Mutations in a minibinder against an FHA domain-containing protein

The target was an FHA domain-containing protein from Chloroflexota.

Target sequence: MSAYSNNQREVVTLFNRQPWRLSIASNKNQDKQAVPPGIRIRLEDGTLVSEVSTHREIVMGRKPRDRDPNVTIQLDEYHGYQNGVSRYHAMIAVINGYLALRDLDSINGTLLNGQRCVKLNSYMLRSGDVITLGQMKLTIEFMDEAPSIQ

Starting binder sequence: SKEEIEEIKELLRENRDIVEELYDKQEETGDNNSEEIKELIKQIREKMKEIRKAFDKADLDEGMIIYEAMRENIPVNLEELLELVIKELDKL

In silico complex, binder last:
């Protein structure tokens, strides 16, 4: 039963009333990585997609409709539509002291290091993690300093 | 339409009730693998599919509404998320 594959990374699970208390009680060790000031996102082939600050939430997806809220990382030029990326596919944010990944109930789902994310649950990220949005693989690298522009 | 948005909200409230039952059962038993827990999770997932269909019928992007609902207050559980989404829909 592979239903537990991402459980060791969960910092919020939607199926418990107080999931952070359970995570904190069972994970008193210091294996988490500190929240970096920025992250670098690359395609599988090494192409730099973006460098973004972690000061605010980071939404990954495709270009929204006019007048809709912006999407921080728009994957349209990297064939996001053809790879099954939703307009509002997934979010990276600081949650409970962790840099965390949350699928936004995307059509084709999100994988973290090849393992399916339960929709809307939050999963701790580490530098070097691979996130798959639909069929699009992205590598996440923690930066020592925030990006200087935008 | 207003009727379509009210349908979404009613489905969200129904799902919230199921989620509350799940949480209560988990706290009573402490067992996340019981057949009762698995059945409640299944019901929640099926209700989420109904909710997605209702968003589609209303021509609303569910991902957008979820994102907007979470911008100021990141929920710690599904009950809280469903409440935030209902509140976001009230703005429409």
């Amino acid at each position: 039963m592979s239903a537990y594959s991402n459980n060791q990374r969960e910092v919020v699970t939607l199926f418990n009333r107080q999931p952070w208390r359970l995570s904190i009680a069972s994970n008193k060790n210091q294996d988490k990585q500190a929240v970096p000031p920025g992250i670098r996102i690359r395609l599988e082939d090494g192409t730099l997609v973006s460098e973004v600050s972690t000061h605010r939430e980071i939404v990954m997806g495709r270009k929204p409709r006019d007048r809709d809220p912006n999407v921080t990382i728009q994957l349209d030029e990297y064939h996001g539509y053809q790879n099954g990326v939703s307009r509002y596919h997934a979010m990276i944010a600081v949650i409970n002291g962790y840099l965390a990944l949350r699928d936004l109930d995307s059509i084709n789902g999100t994988l973290l290091n090849g393992q399916r994310c339960v929709k809307l649950n939050s999963y701790m990220l580490r530098s070097g993690d691979v996130i798959t949005l639909g069929q699009m693989k992205l590598t996440i690298e923690f930066m020592d300093e925030a990006p200087s522009i935008q | 339409s207003k009727e379509e948005i009210e349908e979404i909200k009613e489905l969200l409230r129904e799902n919230r009730d199921i989620v509350e039952e799940l949480y209560d059962k988990q706290e009573e038993t402490g067992d996340n693998n019981s057949e009762e827990i698995k059945e409640l999770i299944k019901q929640i997932r099926e209700k989420m599919k109904e909710i997605r269909k209702a968003f589609d019928k209303a021509d609303l992007d569910e991902g957008m509404i979820i994102y907007e609902a979470m911008r100021e207050n990141i929920p710690v559980n599904l009950e809280e998320l469903l409440e935030l989404v209902i509140k976001e829909l009230d703005k429409l």

All structures and binding effects were predicted by computer rather than measured.

Mutant 1. The binder mutations E27→S/I44→V/E62→D were computed to be strongly unfavorable. E27, in helix 1, had formed a salt bridge with target R17, which serine cannot make. I44, in helix 2, had only grazed target F15, and aspartate preserved the negative charge at helix 3 position 62, near target D105. No reliable complex was predicted, and the starting design remained the baseline.

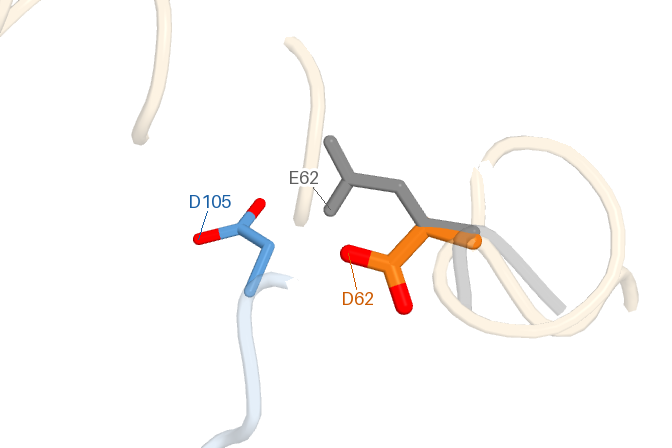
E62→D beside target D105, with the old side chain gray, the new one orange and target residues blue. Each close-up shows one of several predicted models, with close polar atoms joined by dashes; the text counts only contacts that most of the models share.

Mutant 2. The calculation strongly disfavored R52→L/I66→Y/E68→H. In helix 2, R52 had gripped target D105 through a salt bridge and a hydrogen bond to its backbone, both beyond a leucine side chain. In helix 3, I66 had rested on target L120 and E68 on target P69. The mutant's placement was too uncertain to show new contacts.

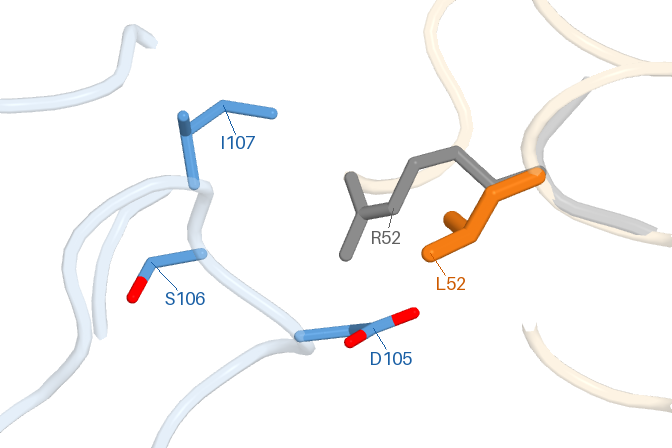
R52→L, overlaid on the baseline pose, with target D105, S106 and I107.

Mutant 3. Y23→F/Q26→R/V76→A was computed to be highly unfavorable. In helix 1, Y23 had hydrogen-bonded to the backbone of target L14, and Q26 to target N16 and the F15 backbone. Loop residue V76 had leaned on target W20. With no dependable pose, the cost could not be divided among the lost hydroxyl, lost amide and smaller side chain.

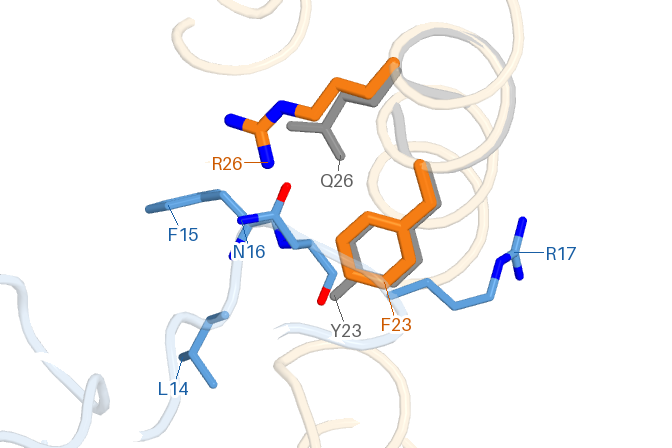
Y23→F/Q26→R, overlaid on the baseline pose, with target L14, F15, N16 and R17.

Mutant 4. R45→M/Y67→R/R71→Q was heavily disfavored by the calculation. R45, in helix 2, had hardly reached target F15. In helix 3, however, Y67 had covered target V59, Y88 and M91 and hydrogen-bonded to target E57, R71's salt-bridge partner. Arginine probably suited that largely nonpolar patch poorly, though the binding mode was unresolved.

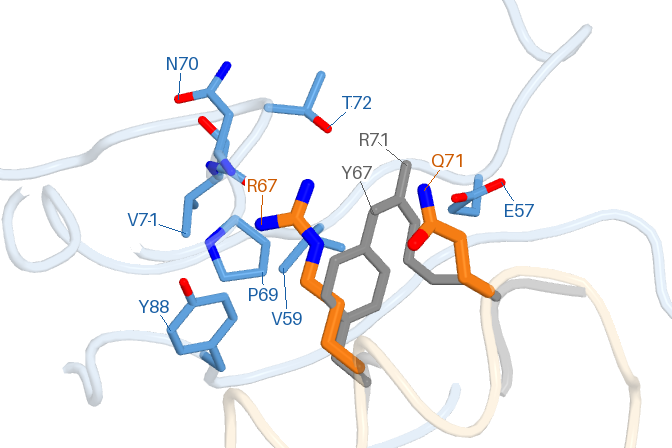
Y67→R/R71→Q, overlaid on the baseline pose, with target residues including E57, V59 and Y88.

Mutant 5. For L22→W/D61→M/L78→I, the computed effect was very unfavorable. L22, in helix 1, had sat against target F15, while loop residue D61 had skimmed target R87 and Y88. L78, in helix 4, had packed on target L14 and paired with it backbone to backbone. Tryptophan's bulk or isoleucine's branching may have disturbed this fit, but no trustworthy pose emerged.

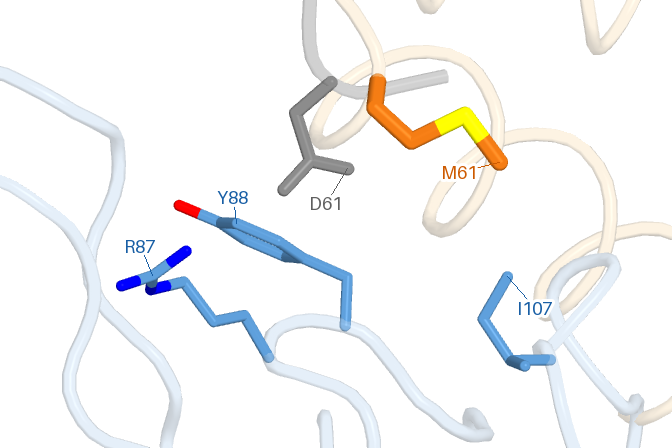
D61→M, overlaid on the baseline pose, with target R87, Y88 and I107.

Mutant 6. Changing helix 1 by L22→Y/Q26→G/E27→K was computed to be strongly unfavorable, leaving the complex ill-defined. Glycine removed the amide that had bonded to target F15 and N16, and tends to loosen helices. Lysine replaced an attraction to target R17 with a like charge, and tyrosine enlarged the side chain beside target F15.

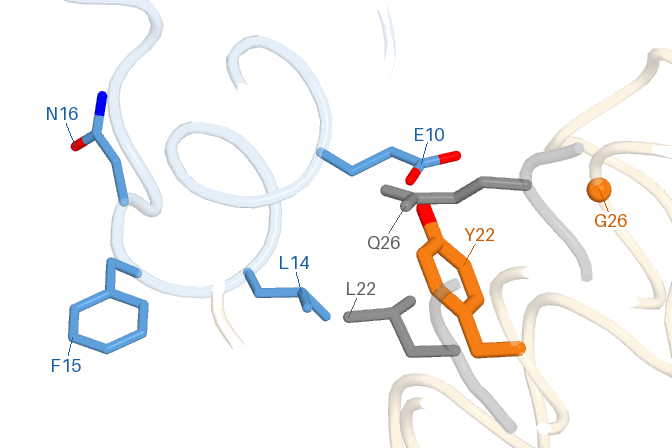
L22→Y/Q26→G with target E10, L14, F15 and N16.

Mutant 7. The calculation weighed heavily against E27→Y/N77→A/L81→V. E27 and loop residue N77 had both held target R17, by its charge and its backbone respectively, and the replacements lacked the groups involved. L81, in helix 4, had touched target L120, which the shorter valine might miss. The binder could not be placed reliably.

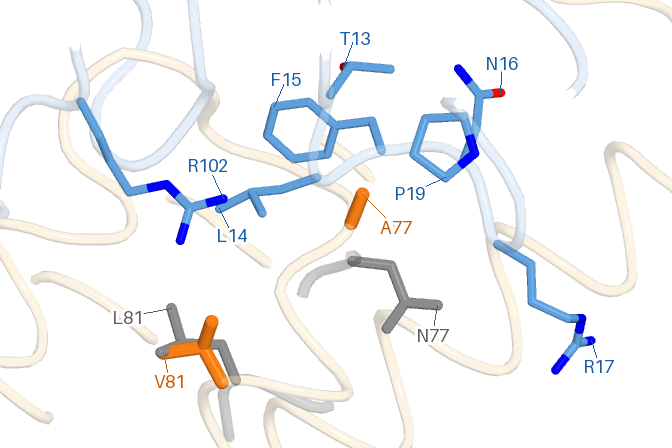
N77→A/L81→V, overlaid on the baseline pose, with target residues including L14, R17 and P19.

Mutant 8. Y23→F/I66→Y/I74→E was computed to be favorable and became the baseline. F23 gave up the hydrogen bond to target L14 but still lay across target F15, N16 and R17, suggesting that the ring mattered more than the hydroxyl. Y66 retained target L120 and reached target D105. In the loop, E74 kept contact with target I95 and added a hydrogen bond to the target's N96 backbone. No mutation could be credited alone, but Y23→F and I66→Y now looked less likely to have caused the earlier losses.

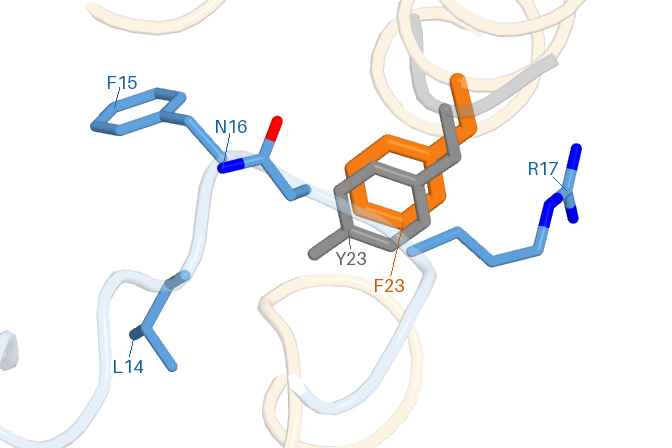
Y23→F with target L14, F15, N16 and R17.

Mutant 9. F23→Y/E27→Y/E74→N was strongly disfavored by the calculation, with no credible pose. Tyrosine at 23 merely restored the starting residue. Suspicion therefore fell more on losing E27's salt bridge with target R17, or on shortening E74, which had reached target I95 and N96.

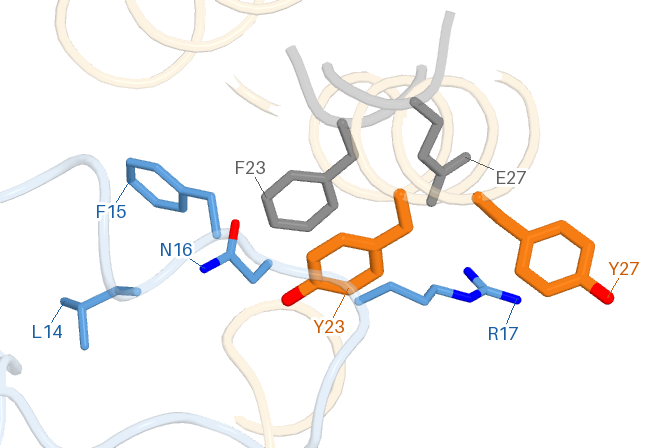
F23→Y/E27→Y with target L14, F15, N16 and R17.

Mutant 10. The computed result for E20→L/D24→E/R71→E was highly unfavorable. In helix 1, E20 had brushed target R17, and D24 had formed a salt bridge with it that glutamate could in principle preserve. Reversing R71's charge might have eased repulsion from target R56, but put an acid near target E57. The pose was uncertain, and the contacts offered no clear explanation.

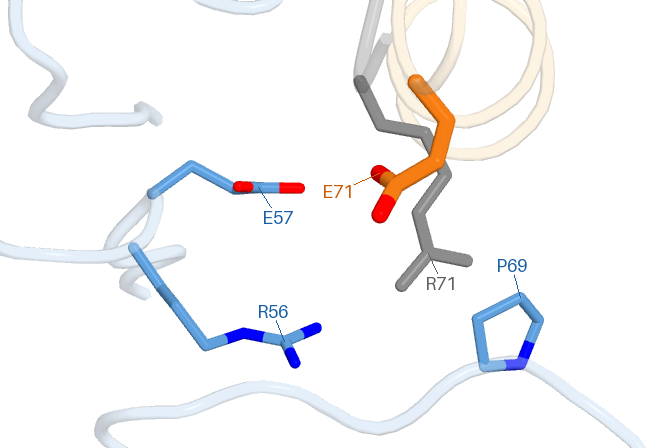
R71→E, overlaid on the baseline pose, with target R56, E57 and P69.

Mutant 11. R45→Y/E68→L/M70→F was strongly favored by the calculation and became the baseline. R45 had lacked a stable partner, whereas Y45 packed on target F15, which binder I44 no longer touched. L68 gave target P69 a nonpolar neighbor. In helix 3, M70 had contacted only target R102, while F70 also reached target M91, L104 and L120. Elsewhere, binder Y67 gained target P69, and binder E74 formed a salt bridge with target R102. Fuller hydrophobic coverage plausibly explained the gain, though no mutation was isolated.

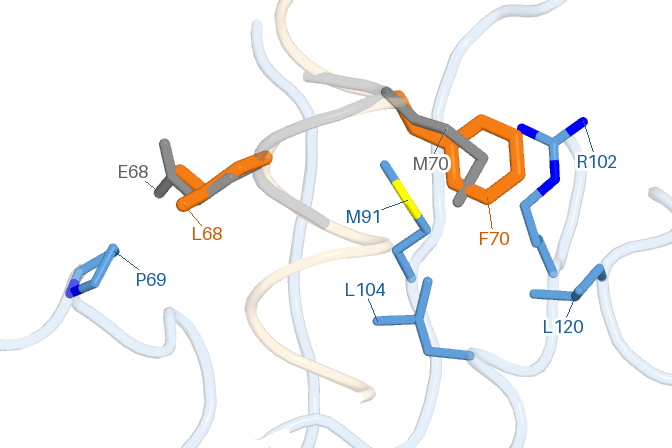
M70→F/E68→L with target P69, M91, R102, L104 and L120.

Mutant 12. I41→V/R52→K/E83→D was computed to be roughly neutral and was not carried forward. K52 kept both polar bonds to target D105, losing the packing on target I107 but also the like-charge proximity to target K119. A positive side chain thus seemed the main need there. V41, in helix 2, picked up target A3, and binder Q26 and N32 met target Y4, without net benefit. Position 83, in helix 4, still had no steady partner.

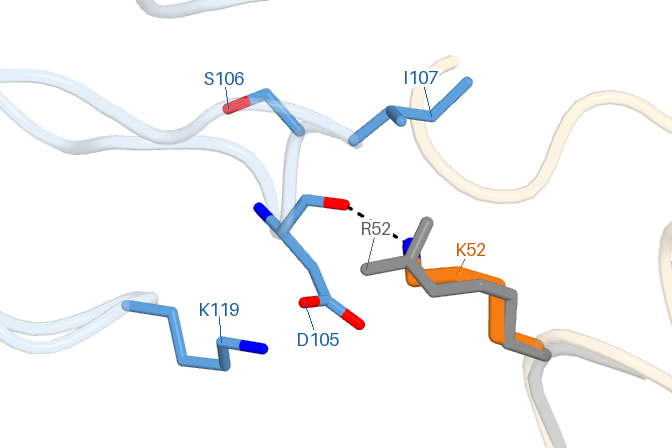
R52→K with target D105, S106, I107 and K119.

Mutant 13. The calculation sharply disfavored F23→I/D61→N/G63→V. Isoleucine removed the ring lying on target F15 through R17, and asparagine neutralized the residue against target Y88. G63, in helix 3, had been in slight contact with target Y88 and L104, so valine may have lacked room. Without a reliable pose, this remained conjecture.

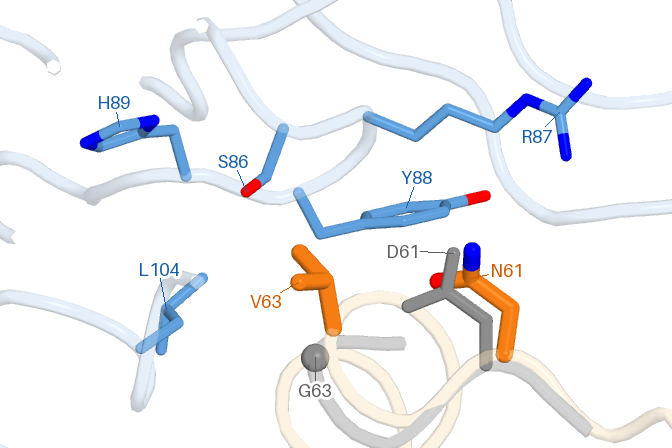
G63→V/D61→N, overlaid on the baseline pose, with target residues including R87, Y88 and L104.

Mutant 14. E27→R/Y67→F/L68→G proved very unfavorable in the calculation and yielded no well-defined complex. Arginine put a positive charge where E27 had paired with target R17. Phenylalanine lacked the hydroxyl that had bonded to target E57, and glycine removed the side chain covering target P69. Any of these could have contributed.

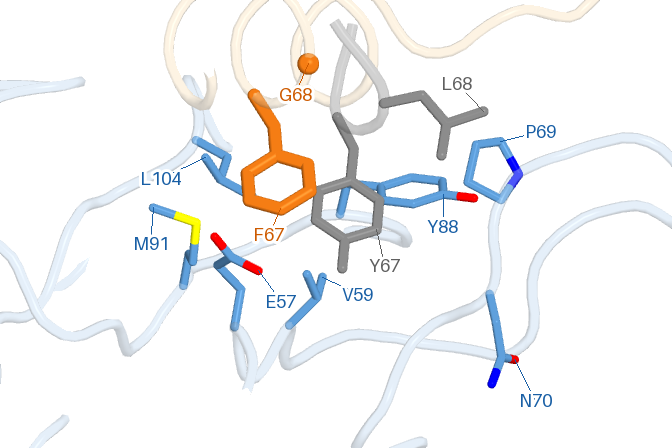
Y67→F/L68→G with target residues including E57, V59, P69 and Y88.

Mutant 15. F23→N/E27→A/V76→E was computed to be strongly unfavorable. N23 and A27 made no lasting contacts, abandoning the ring packing and salt bridge around target R17. E76 only skirted target P19, where valine had packed. Binder D24 also lost its salt bridge with target R17, and binder Q26 its bond to target N16, suggesting that helix 1's contacts depended on one another.

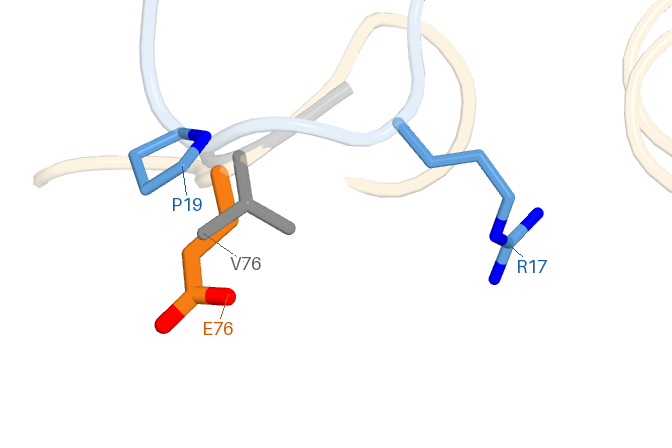
V76→E with target R17 and P19.

Mutant 16. F23→S/D59→N/F70→W was heavily disfavored by the calculation. The small S23 touched target R17 but no longer F15 or N16. In the loop, neutral N59 lost the salt bridge and hydrogen bond that D59 had made with target R65. W70 kept target M91, R102 and L104 but missed L120, and binder Y66 lost target L104, so the larger ring may have fitted less well.

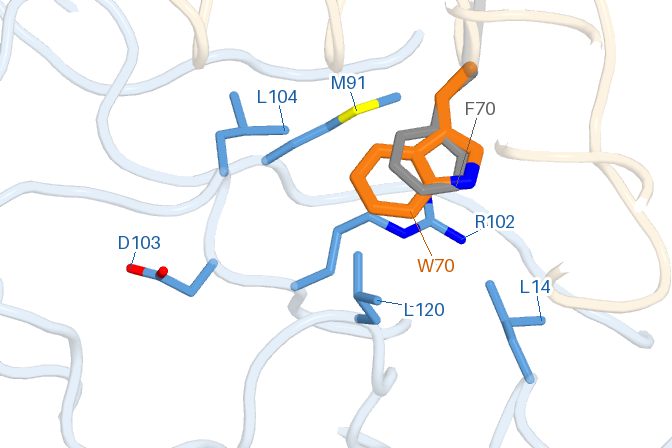
F70→W with target residues including M91, R102, L104 and L120.

The best design overall was mutant 11, carrying Y23→F/R45→Y/I66→Y/E68→L/M70→F/I74→E. Its interface was confidently modelled, and its predicted binding was far better than that of the start.

Final binder sequence: SKEEIEEIKELLRENRDIVEELFDKQEETGDNNSEEIKELIKQIYEKMKEIRKAFDKADLDEGMIYYLAFRENEPVNLEELLELVIKELDKL

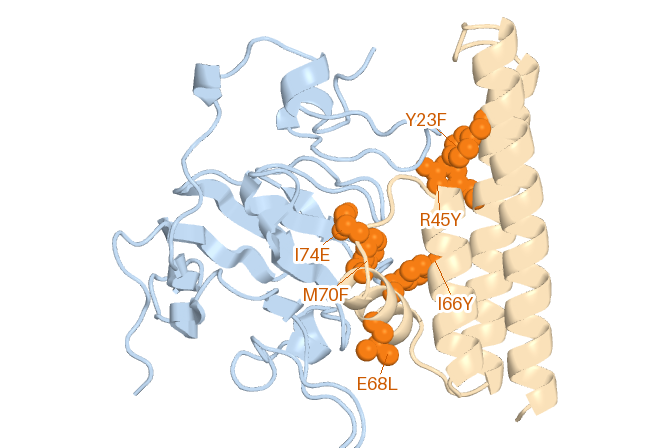
The final complex, with the target pale blue, the binder pale orange and side chains changed from the start as orange spheres.

Because mutations always came in groups, the preferences at single positions were inferences. Along the target's L14 to R17 loop, the predictions favored aromatic rings at binder positions 23 and 45, amides at 26 and 77 for backbone hydrogen bonds, leucine at 78, and acids at 24, 27 and 79 around target R17.

On the target surface formed by V59, P69, Y88, M91, L104 and L120, they favored nonpolar and aromatic side chains from binder helix 3: M64, Y66, Y67, L68 and F70. Around these they favored complementary charges, with binder R52 or K52 facing target D105, binder D59 facing target R65, and binder E74 facing target R102.

The calculation disfavored every mutant that replaced binder E27, removed the ring at 23 or altered Y67. It also disfavored those that enlarged G63, put tryptophan at 70 or removed the charge at 52 or 59, although each of these was tried only once.